The target was an N-6 DNA methylase from Yersiniaceae.

Target sequence: MANHNNPHIAAFIALFNQTARYHHRYEVFRDFVQMAACAVHNQVVFSPPLEDEYLGLVKRYERDDVNRMGKLLGILRCGLGLQQSIYDDVLGRIFMSLELGDTHRGQFFTPFHISRMMAMLTVHDLESRLEQAPFLTVGEPACGSGGMVIAVAEQFSQAGYPPSHHLFASCVDIDPVASAMCFLQLALLQIPAEVITGNSLTAQYRRVLRTPAYYLHGWPARLESNEKSVVAY

Starting binder sequence: MKIKLEKFKKALEEFIEELDEQYSGNKKFKKFAKFLKHMVKVIEENADNEELVIKLLRIVLFLMLKFMKKLGK

Predicted complex (target, then binder):
Amino acid sequence: MANHNNPHIAAFIALFNQTARYHHRYEVFRDFVQMAACAVHNQVVFSPPLEDEYLGLVKRYERDDVNRMGKLLGILRCGLGLQQSIYDDVLGRIFMSLELGDTHRGQFFTPFHISRMMAMLTVHDLESRLEQAPFLTVGEPACGSGGMVIAVAEQFSQAGYPPSHHLFASCVDIDPVASAMCFLQLALLQIPAEVITGNSLTAQYRRVLRTPAYYLHGWPARLESNEKSVVAY
Amino acid sequence: MKIKLEKFKKALEEFIEELDEQYSGNKKFKKFAKFLKHMVKVIEENADNEELVIKLLRIVLFLMLKFMKKLGK
């Protein structure tokens, strides 16, 4: 029935456990998601500060481990789908399976099944809302790995509304590893989004990353004329 | 509304099946899964009352999240 044992998660973990054993596991995971986020962003819109960040992180690793990180990104892409998106919080599941939350202040990512059911309730009327507006927006003031946004995107897709054209997500998390996980997954899932590292309570924002779909589907212009948009939640 | 309730019910059954495989033999999970199955029946028996169904689903989701946070410890 459900595909609860994603084979790409097992493949990712197996290769990850062979990657850069000279560093702590959380440290390697952190560096991986940050390097991958920079690389994925810069494939669409080149940012010199993000390139500098990527190159600075590369220096911490031997060449073979940098190559393994490229393979890890490839496994992640496959787990989130190549031609048609597979909506799942793959990085959140990996993070929890590797028990990385114990070393990072008890970080907990909501299981995707729960996020999916929350999305079913939250956007139960998405069809009627999209009759009144060309797209909906979602705000996540503590987005974590992006699971809730991914679950909302799943509802859009199942209803026949491609998220790339009908959904914009504004995501904030104070934890830069969580925000990198969120950005990377939303980017690979073709979800238009801005992902902000910062404090949503004080509005002190350190960094904003925008996903490829945000640029490729004309979202800057669409959001400037946002009088027609409706906030989903 | 009836179509969305069946979709929600299916998602909940998938959640229970995944936990059965992952936490087989865990007595706290077995007790909680039995509670969830009971709540599905209560929701179905009241399917014609949309306001009540939404309230019950929100309560179920809250309890599921609380339970999962304890298991993640």
């Amino acid at each position: 029935m459900a595909n609860h044992n994603n084979p790409h998660i097992a493949a990712f973990i197996a290769l990850f456990n062979q990657t850069a054993r000279y560093h702590h596991r959380y440290e390697v995971f952190r560096d991986f998601v940050q390097m991958a986020a920079c690389a994925v962003h810069n494939q669409v819109v080149f940012s010199p500060p993000l390139e500098d960040e990527y190159l600075g992180l590369v220096k911490r690793y031997e060449r073979d481990d940098v190559n393994r990180m490229g393979k890890l990104l490839g496994i992640l892409r496959c787990g989130l789908g190549l031609q048609q998106s597979i909506y799942d919080d793959v990085l959140g599941r990996i993070f929890m399976s590797l028990e990385l939350g114990d070393t990072h202040r008890g970080q907990f990512f909501t299981p995707f099944h729960i996020s999916r059911m929350m999305a079913m309730l939250t956007v139960h009327d998405l069809e009627s809302r999209l009759e009144q507006a060309p797209f909906l927006t979602v705000g996540e003031p503590a987005c974590g790995s992006g699971g809730m946004v991914i679950a909302v995107a799943e509802q859009f897709s199942q209803a026949g509304y491609p998220p790339s054209h009908h959904l914009f997500a504004s995501c904030v998390d104070i934890d830069p590893v969580a925000s990198a996980m969120c950005f990377l997954q939303l980017a690979l899932l073709q979800i238009p989004a801005e992902v902000i590292t910062g404090n949503s309570l004080t509005a002190q924002y350190r960094r904003v990353l925008r996903t490829p779909a945000y640029y490729l589907h004309g979202w800057p212009a669409r959001l400037e004329s946002n009088e027609k948009s409706v906030v989903a939640y | 509304m009836k179509i969305k309730l069946e979709k929600f019910k299916k998602a909940l059954e998938e959640f229970i099946e995944e936990l059965d495989e992952q936490y087989s033999g865990n007595k706290k999970f077995k007790k909680f899964a039995k509670f969830l199955k009971h709540m599905v029946k209560v929701i179905e028996e009241n399917a014609d009352n949309e306001e009540l169904v939404i309230k019950l689903l929100r309560i179920v989701l809250f309890l599921m999240l609380k339970f999962m946070k304890k298991l993640g410890k």

All structures and outcomes below were computed rather than measured, and real binding may differ from these predictions.

## Mutant 1: Glu21Asp

The edit evaluated was Glu21Asp, and the resulting binder was predicted to bind about as tightly as the baseline, here the starting design. Glu21, in helix 1, had hydrogen-bonded to the target's His4, whereas the shorter aspartate found no lasting partner. Elsewhere, binder Lys4 gained a salt bridge with target Glu127. The bond to His4 was apparently dispensable or compensated for, and the edit was not kept.

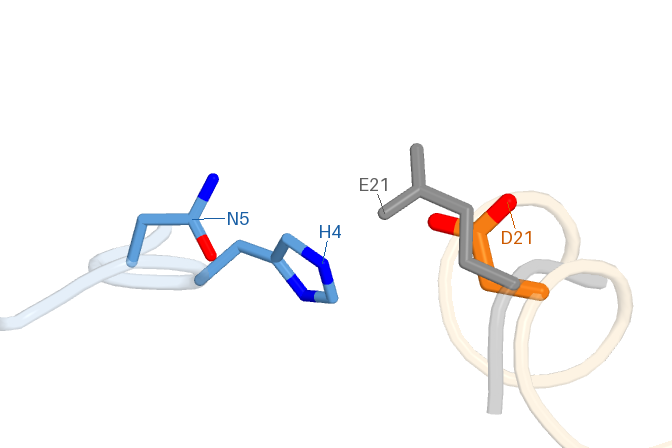
Glu21Asp near target His4 and Asn5, with the old side chain in gray, the new one in orange and target residues in blue. Each close-up shows one of several predicted models, with close polar atoms joined by dashes; some don't hold up in repeat predictions, and the text doesn't count them.

## Mutant 2: Phe8Leu

Predicted binding with Phe8Leu worsened sharply. In helix 1, Phe8 had rested against the target's Met117, Met120 and Leu121, and without it the binder could not be placed reliably. Leucine is also hydrophobic, so the ring's size and flat face probably mattered on this methionine-rich surface. Phe8 was retained.

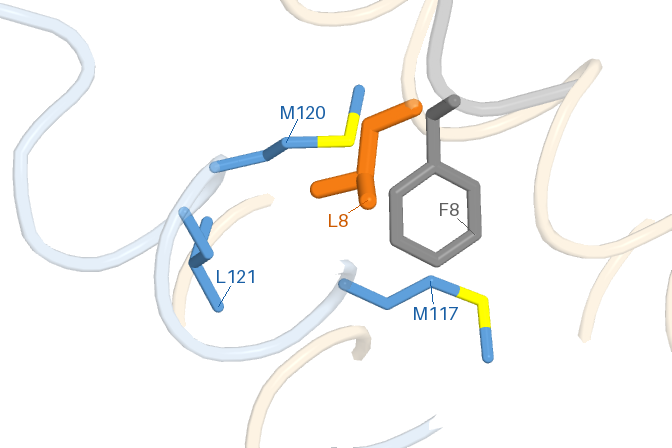
Phe8Leu with target Met117, Met120 and Leu121.

## Mutant 3: Phe15Leu

According to the structural model, Phe15Leu greatly decreased binding to the target. Phe15, two turns further along helix 1, had covered the target's His113, Ile114 and Met117. The mutant yielded no dependable binding arrangement, suggesting that the smaller leucine filled this site poorly. The baseline stood.

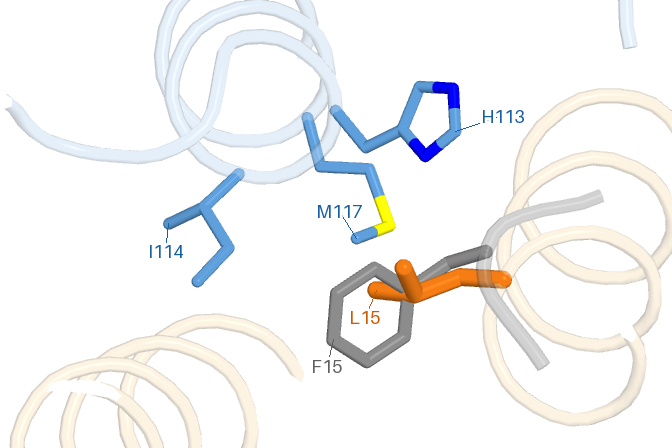
Phe15Leu with target His113, Ile114 and Met117.

## Mutant 4: Ala11Ile

Ala11Ile left the binder's predicted hold on the target tighter than the baseline's. Ala11, between the two phenylalanines on helix 1, had touched target Met117 and Met120. Isoleucine kept Met117 and reached His113 and Arg116 in place of Met120. Its branched hydrocarbon probably filled space that alanine left empty, outweighing the loss of binder Lys7's hydrogen bond to target Gln155 and of the contacts of binder Phe15 and Met68 with target Met117 and Ile114, respectively. This mutant became the baseline.

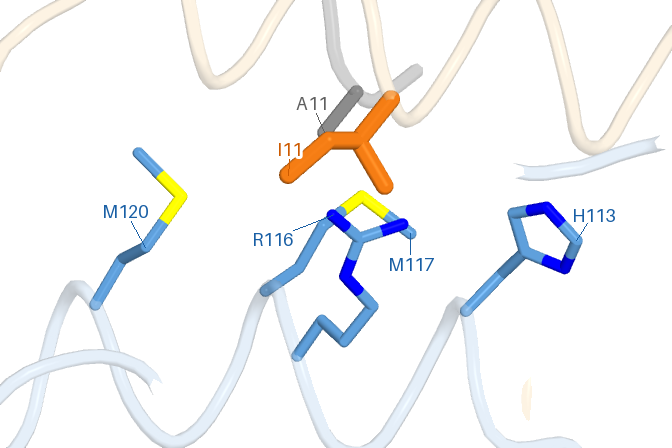
Ala11Ile with target His113, Arg116, Met117 and Met120.

## Mutant 5: Met1Ser, Lys28Ala, Phe32Met

Met1Ser, Lys28Ala and Phe32Met were evaluated together, giving a binder predicted to be looser than the baseline. Neither the N-terminal position nor the two in helix 2 engaged the target consistently, before or after. Binder Phe15 and Ile54 even gained contacts with target Pro111 and His124, respectively, so the interface did not explain the decline. The edits were dropped.

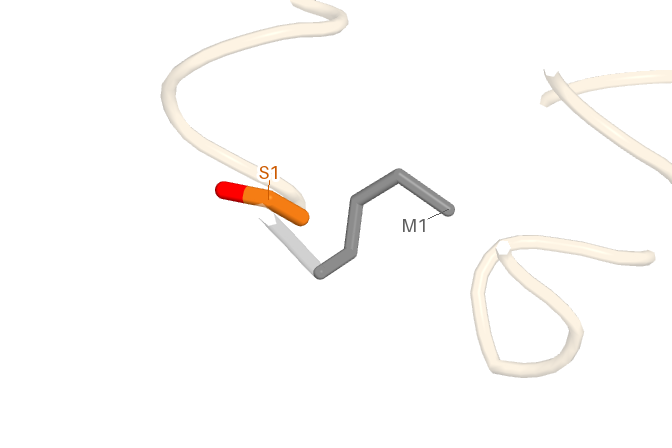
Met1Ser, with the old binder overlaid on the new pose and no target residue near enough to draw.

## Mutant 6: Lys4Asp, Leu57Met

Modelled binding with Lys4Asp and Leu57Met improved. Lys4, in the N-terminal loop, had only grazed the target's Met120 and Glu127, and aspartate just brushed Met120. In helix 3, methionine lay against target Leu121 as leucine had. Its flexible chain may have fitted that surface better, but neither edit was tested alone. Both entered the baseline.

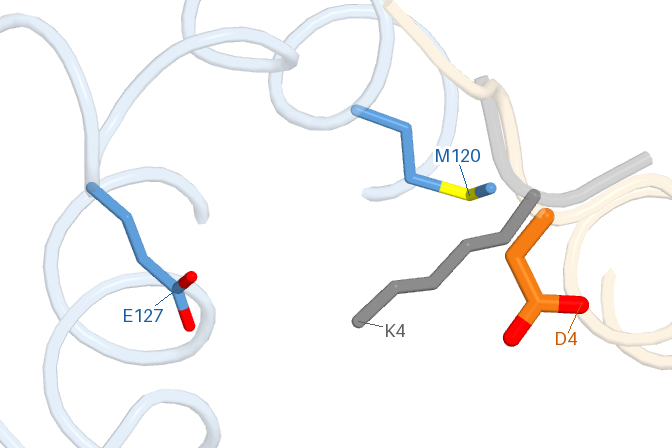
Lys4Asp with target Met120 and Glu127.

## Mutant 7: Val53Lys

In the structural model, Val53Lys left binding to the target essentially unaffected. This helix 3 position had no persistent target contact with either side chain, which probably explained why it tolerated a charge. Binder Glu18 gained some packing against target His113, but the edit was not adopted.

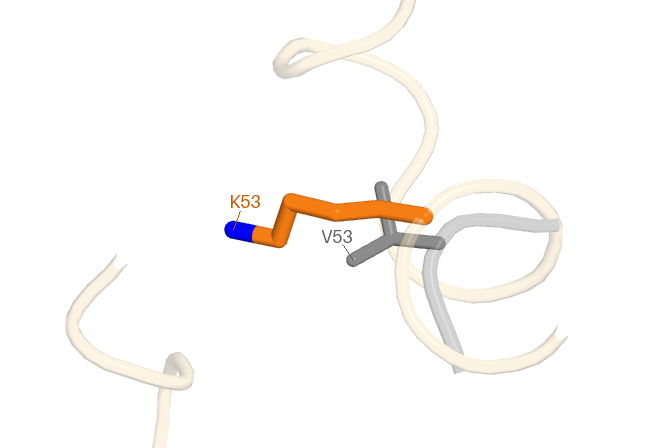
Val53Lys, with no target residue near enough to draw.

## Mutant 8: Asp4Trp, Phe15Asn, Leu61Lys

Asp4Trp, Phe15Asn and Leu61Lys left the predicted hold on the target far looser than the baseline's. Asp4 had been marginal, but Phe15 had met target His113 and Ile114, and Leu61, in helix 3, had sat against target Met117, Met118 and Leu121. No reliable complex emerged. Burying an amide and a charge against largely nonpolar surface was a likely cause, although the edits could not be separated. All were discarded.

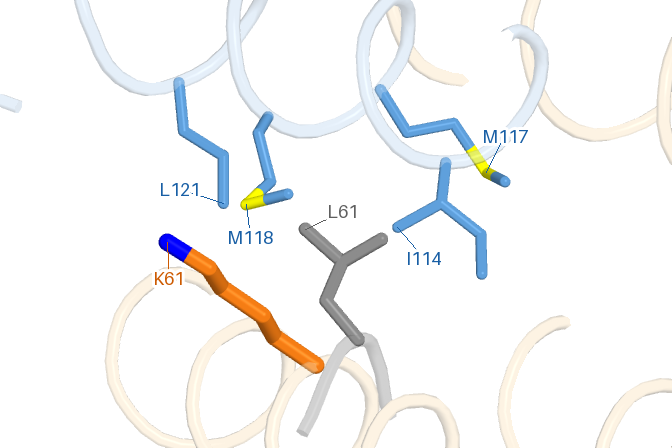
Leu61Lys, overlaid on the earlier design's pose, with target Ile114, Met117, Met118 and Leu121.

## Mutant 9: Lys7Gly, Phe15Leu

The pair evaluated was Lys7Gly and Phe15Leu, and the result was a predicted looser binder than the baseline. Lys7, in helix 1, had leaned on target Met120 and hydrogen-bonded to Gln158, while glycine, which also tends to destabilize helices, merely skimmed Met120. Leu15 kept target His113 but lost Ile114.

Binder Asp4 settled against target Met120, but the salt bridges from binder Glu14 and Glu18 to target Arg116 and Arg93 disappeared, as did binder Leu65's contact with target Thr110. Either edit could have contributed, and neither was kept.

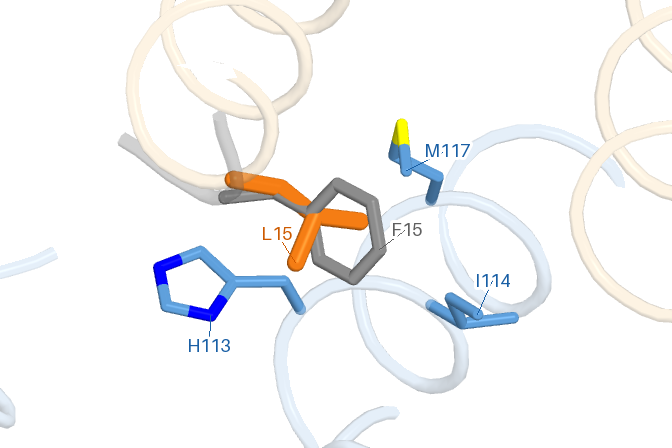
Phe15Leu with target His113, Ile114 and Met117.

## Mutant 10: Lys2Leu, Phe15Leu, Glu21Ser

Computed binding with Lys2Leu, Phe15Leu and Glu21Ser worsened. The N-terminal Lys2 had lightly touched target His124, which leucine did not, and position 21 stayed clear of the target. Leu15 still reached target His113 and Ile114, yet other contacts went: binder Glu14's salt bridge to target Arg116, Glu18's hydrogen bond to target His113 and Met68's packing against target Phe108. Phe15Leu was the likeliest cause, given its effect alone. The baseline was unchanged.

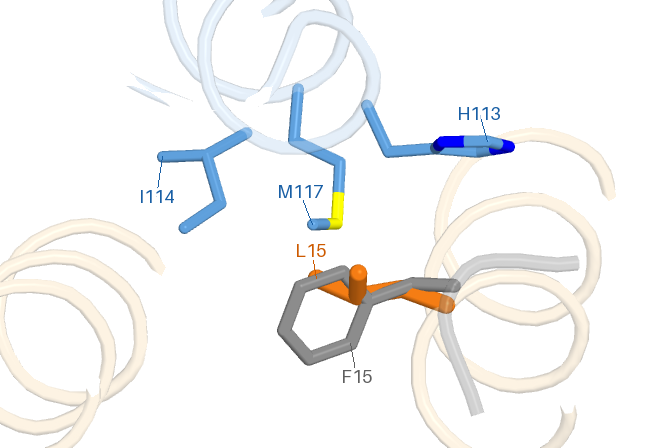
Phe15Leu beside target His113, Ile114 and Met117.

## Mutant 11: Glu14Val, Glu18Thr, Met57Phe

According to the model, Glu14Val, Glu18Thr and Met57Phe strongly decreased binding. On helix 1, Glu14 had paired with target Arg116, and Glu18 had paired with Arg93 and hydrogen-bonded to His113. Met57 had adjoined target Leu121. The mutant's position on the target was left uncertain. Lost charge pairing, the low helix propensity of valine and threonine, or crowding by the new ring might each have contributed. None was carried forward.

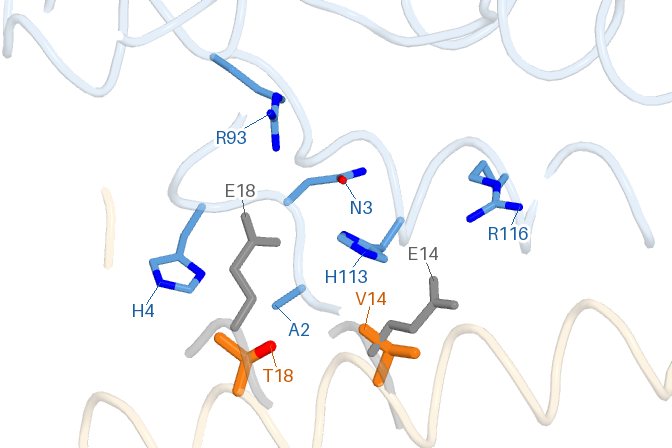
Glu18Thr and Glu14Val, overlaid on the earlier design's pose, with target residues including His4, Arg93, His113 and Arg116.

## Mutant 12: Met64Leu

Met64Leu tightened the binder's expected hold on the target relative to the baseline. Met64, in helix 3, had touched target Ile114 and Met117, whereas leucine touched only Ile114. The salt bridges from binder Glu14 and Glu18 to the target's arginines also lapsed, along with binder Met68's contact with target Pro111. The contacts therefore did not account for the gain, though the less flexible leucine may have steadied the helix. This mutant became the baseline.

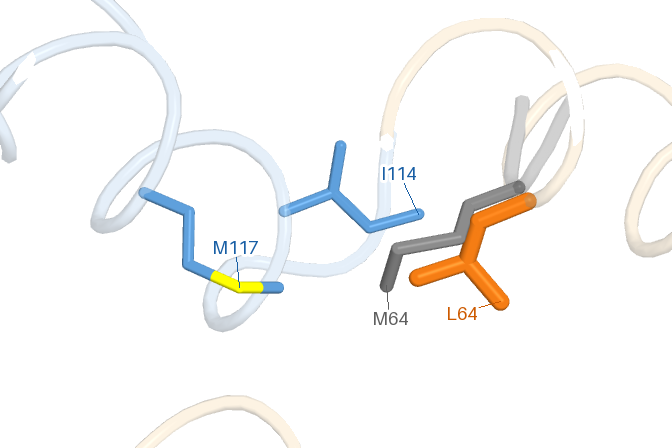
Met64Leu with target Ile114 and Met117.

## Mutant 13: Phe15Trp, Lys69Ile

The edits evaluated were Phe15Trp and Lys69Ile, and the binder was predicted to be much looser than the baseline. Tryptophan met the same target residues as Phe15 (Pro111, His113 and Ile114), but binder Leu64 lost target Ile114, perhaps displaced by the larger ring. Late in helix 3, Lys69 had lain along target Phe108, a contact the shorter isoleucine did not maintain. Binder Lys2 gained contact with target His124. The decline could not be assigned to one edit, and both were dropped.

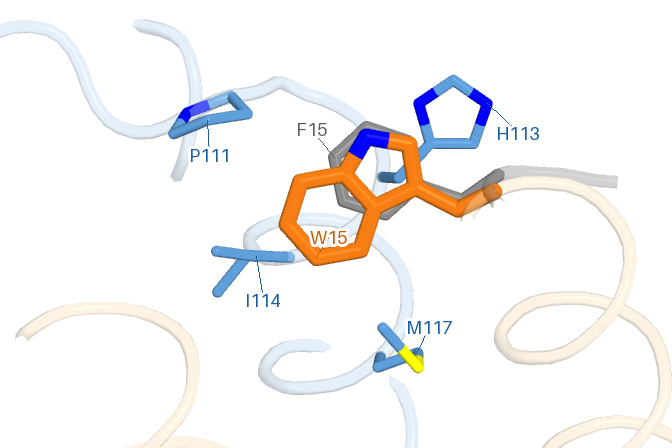
Phe15Trp with target Pro111, His113, Ile114 and Met117.

## Mutant 14: Met1Ser, Ser24Gly, Val53Lys

Predicted binding with Met1Ser, Ser24Gly and Val53Lys improved. Unlike Met1, Ser1 made glancing contact with target His124 and Asp125, polar partners suited to a hydroxyl. Position 24, in the loop after helix 1, and position 53 remained away from the interface, although glycine may have eased the turn. Val53Lys had been neutral alone and Met1Ser had appeared in a predicted weaker mutant, so the source of the gain was unclear. All three joined the baseline.

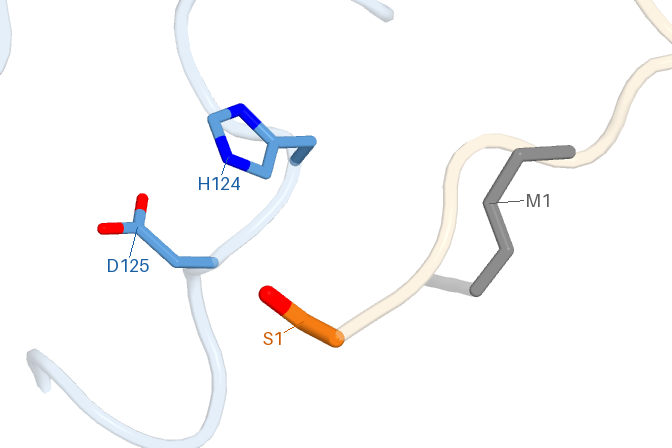
Met1Ser, with the old binder overlaid on the new pose, near target His124 and Asp125.

## Mutant 15: Lys10Glu

According to the structural model, Lys10Glu left binding about the same. Neither side chain at this helix 1 position formed a stable contact with the target, consistent with indifference to the reversed charge. Lys10 was retained.

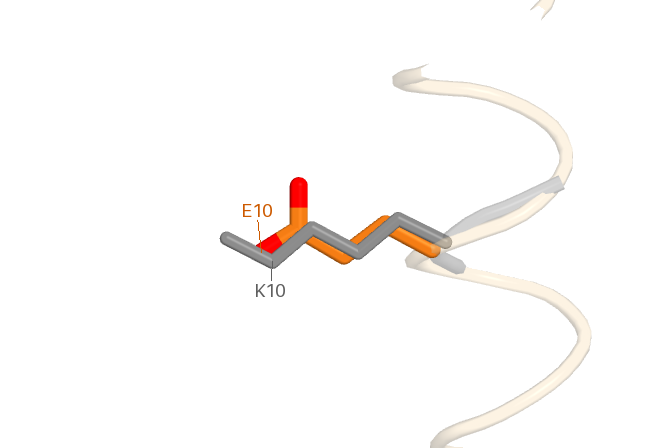
Lys10Glu, with no target residue near enough to draw.

## Mutant 16: Asp48Ser, Val60Leu

Asp48Ser and Val60Leu left the modelled hold on the target tighter than the baseline's. Position 48, in the loop before helix 3, and position 60, within that helix, made no regular target contact before or after. However, binder Leu65 gained contact with target Phe108. The effect was probably indirect, perhaps because leucine favors a helix more than valine does. Both edits were carried forward.

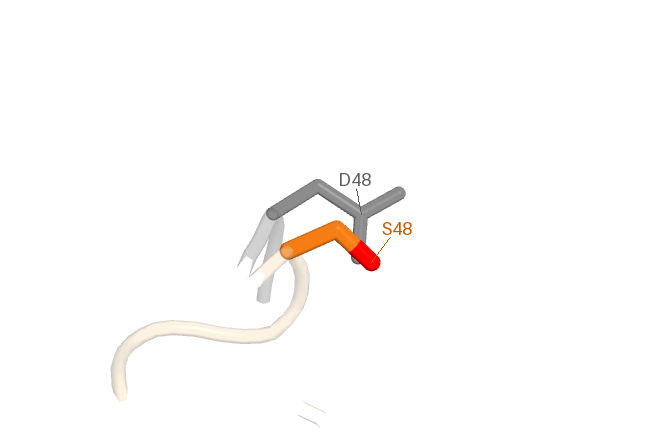
Asp48Ser, with no target residue near enough to draw.

## Mutant 17: Glu50Ala, Arg58Glu

Glu50Ala and Arg58Glu, evaluated together, gave a predicted looser binder than the baseline. Both lay in helix 3, where position 50 stayed off the target and Glu58 rested against target Leu121 as Arg58 had. The contacts did not explain the loss, though a carboxylate may have suited this nonpolar neighbor less than arginine's longer chain. Neither edit was kept.

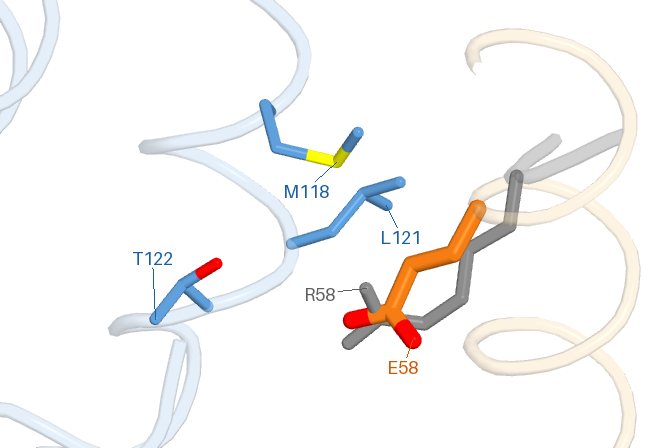
Arg58Glu with target Met118, Leu121 and Thr122.

## Final design

Mutant 16 was the best overall, with a confidently modelled interface and predicted binding far better than that of the starting design. It carried Met1Ser, Lys4Asp, Ala11Ile, Ser24Gly, Asp48Ser, Val53Lys, Leu57Met, Val60Leu and Met64Leu.

Final binder sequence: SKIDLEKFKKILEEFIEELDEQYGGNKKFKKFAKFLKHMVKVIEENASNEELKIKLMRILLFLLLKFMKKLGK

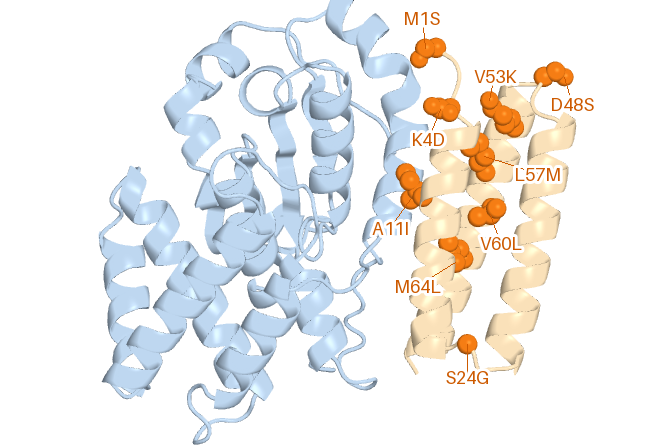
The final complex, with the target in pale blue, the binder in pale orange and side chains differing from the start as orange spheres.

## What the predictions favored

The predictions favored hydrophobic coverage of the target helix bearing Ile114, Met117, Met118, Met120 and Leu121. On binder helix 1, this meant phenylalanine at positions 8 and 15, with isoleucine preferred to alanine at 11 and Leu12 against target Met117. On helix 3, it meant aliphatic side chains at Met57, Leu61 and Leu64, with Leu65, Met68 and Lys69 covering the target loop of Phe108, Thr110 and Pro111.

Hydrogen bonds lined the edges, from binder Ser1, Lys7 and Glu18 to the target's His124 backbone, Gln158 and His113, respectively. The salt bridges to the target's arginines appeared dispensable, and binder positions 10, 21 and 53 tolerated the edits tested singly.

The clearest edit to avoid was replacing either interface phenylalanine with leucine, and every mutant that altered Phe15 was predicted to bind less well. Edits tested only in combination argued more tentatively against lysine at 61, glycine at 7, glutamate at 58, isoleucine at 69, phenylalanine at 57 and removing Glu14 and Glu18 together.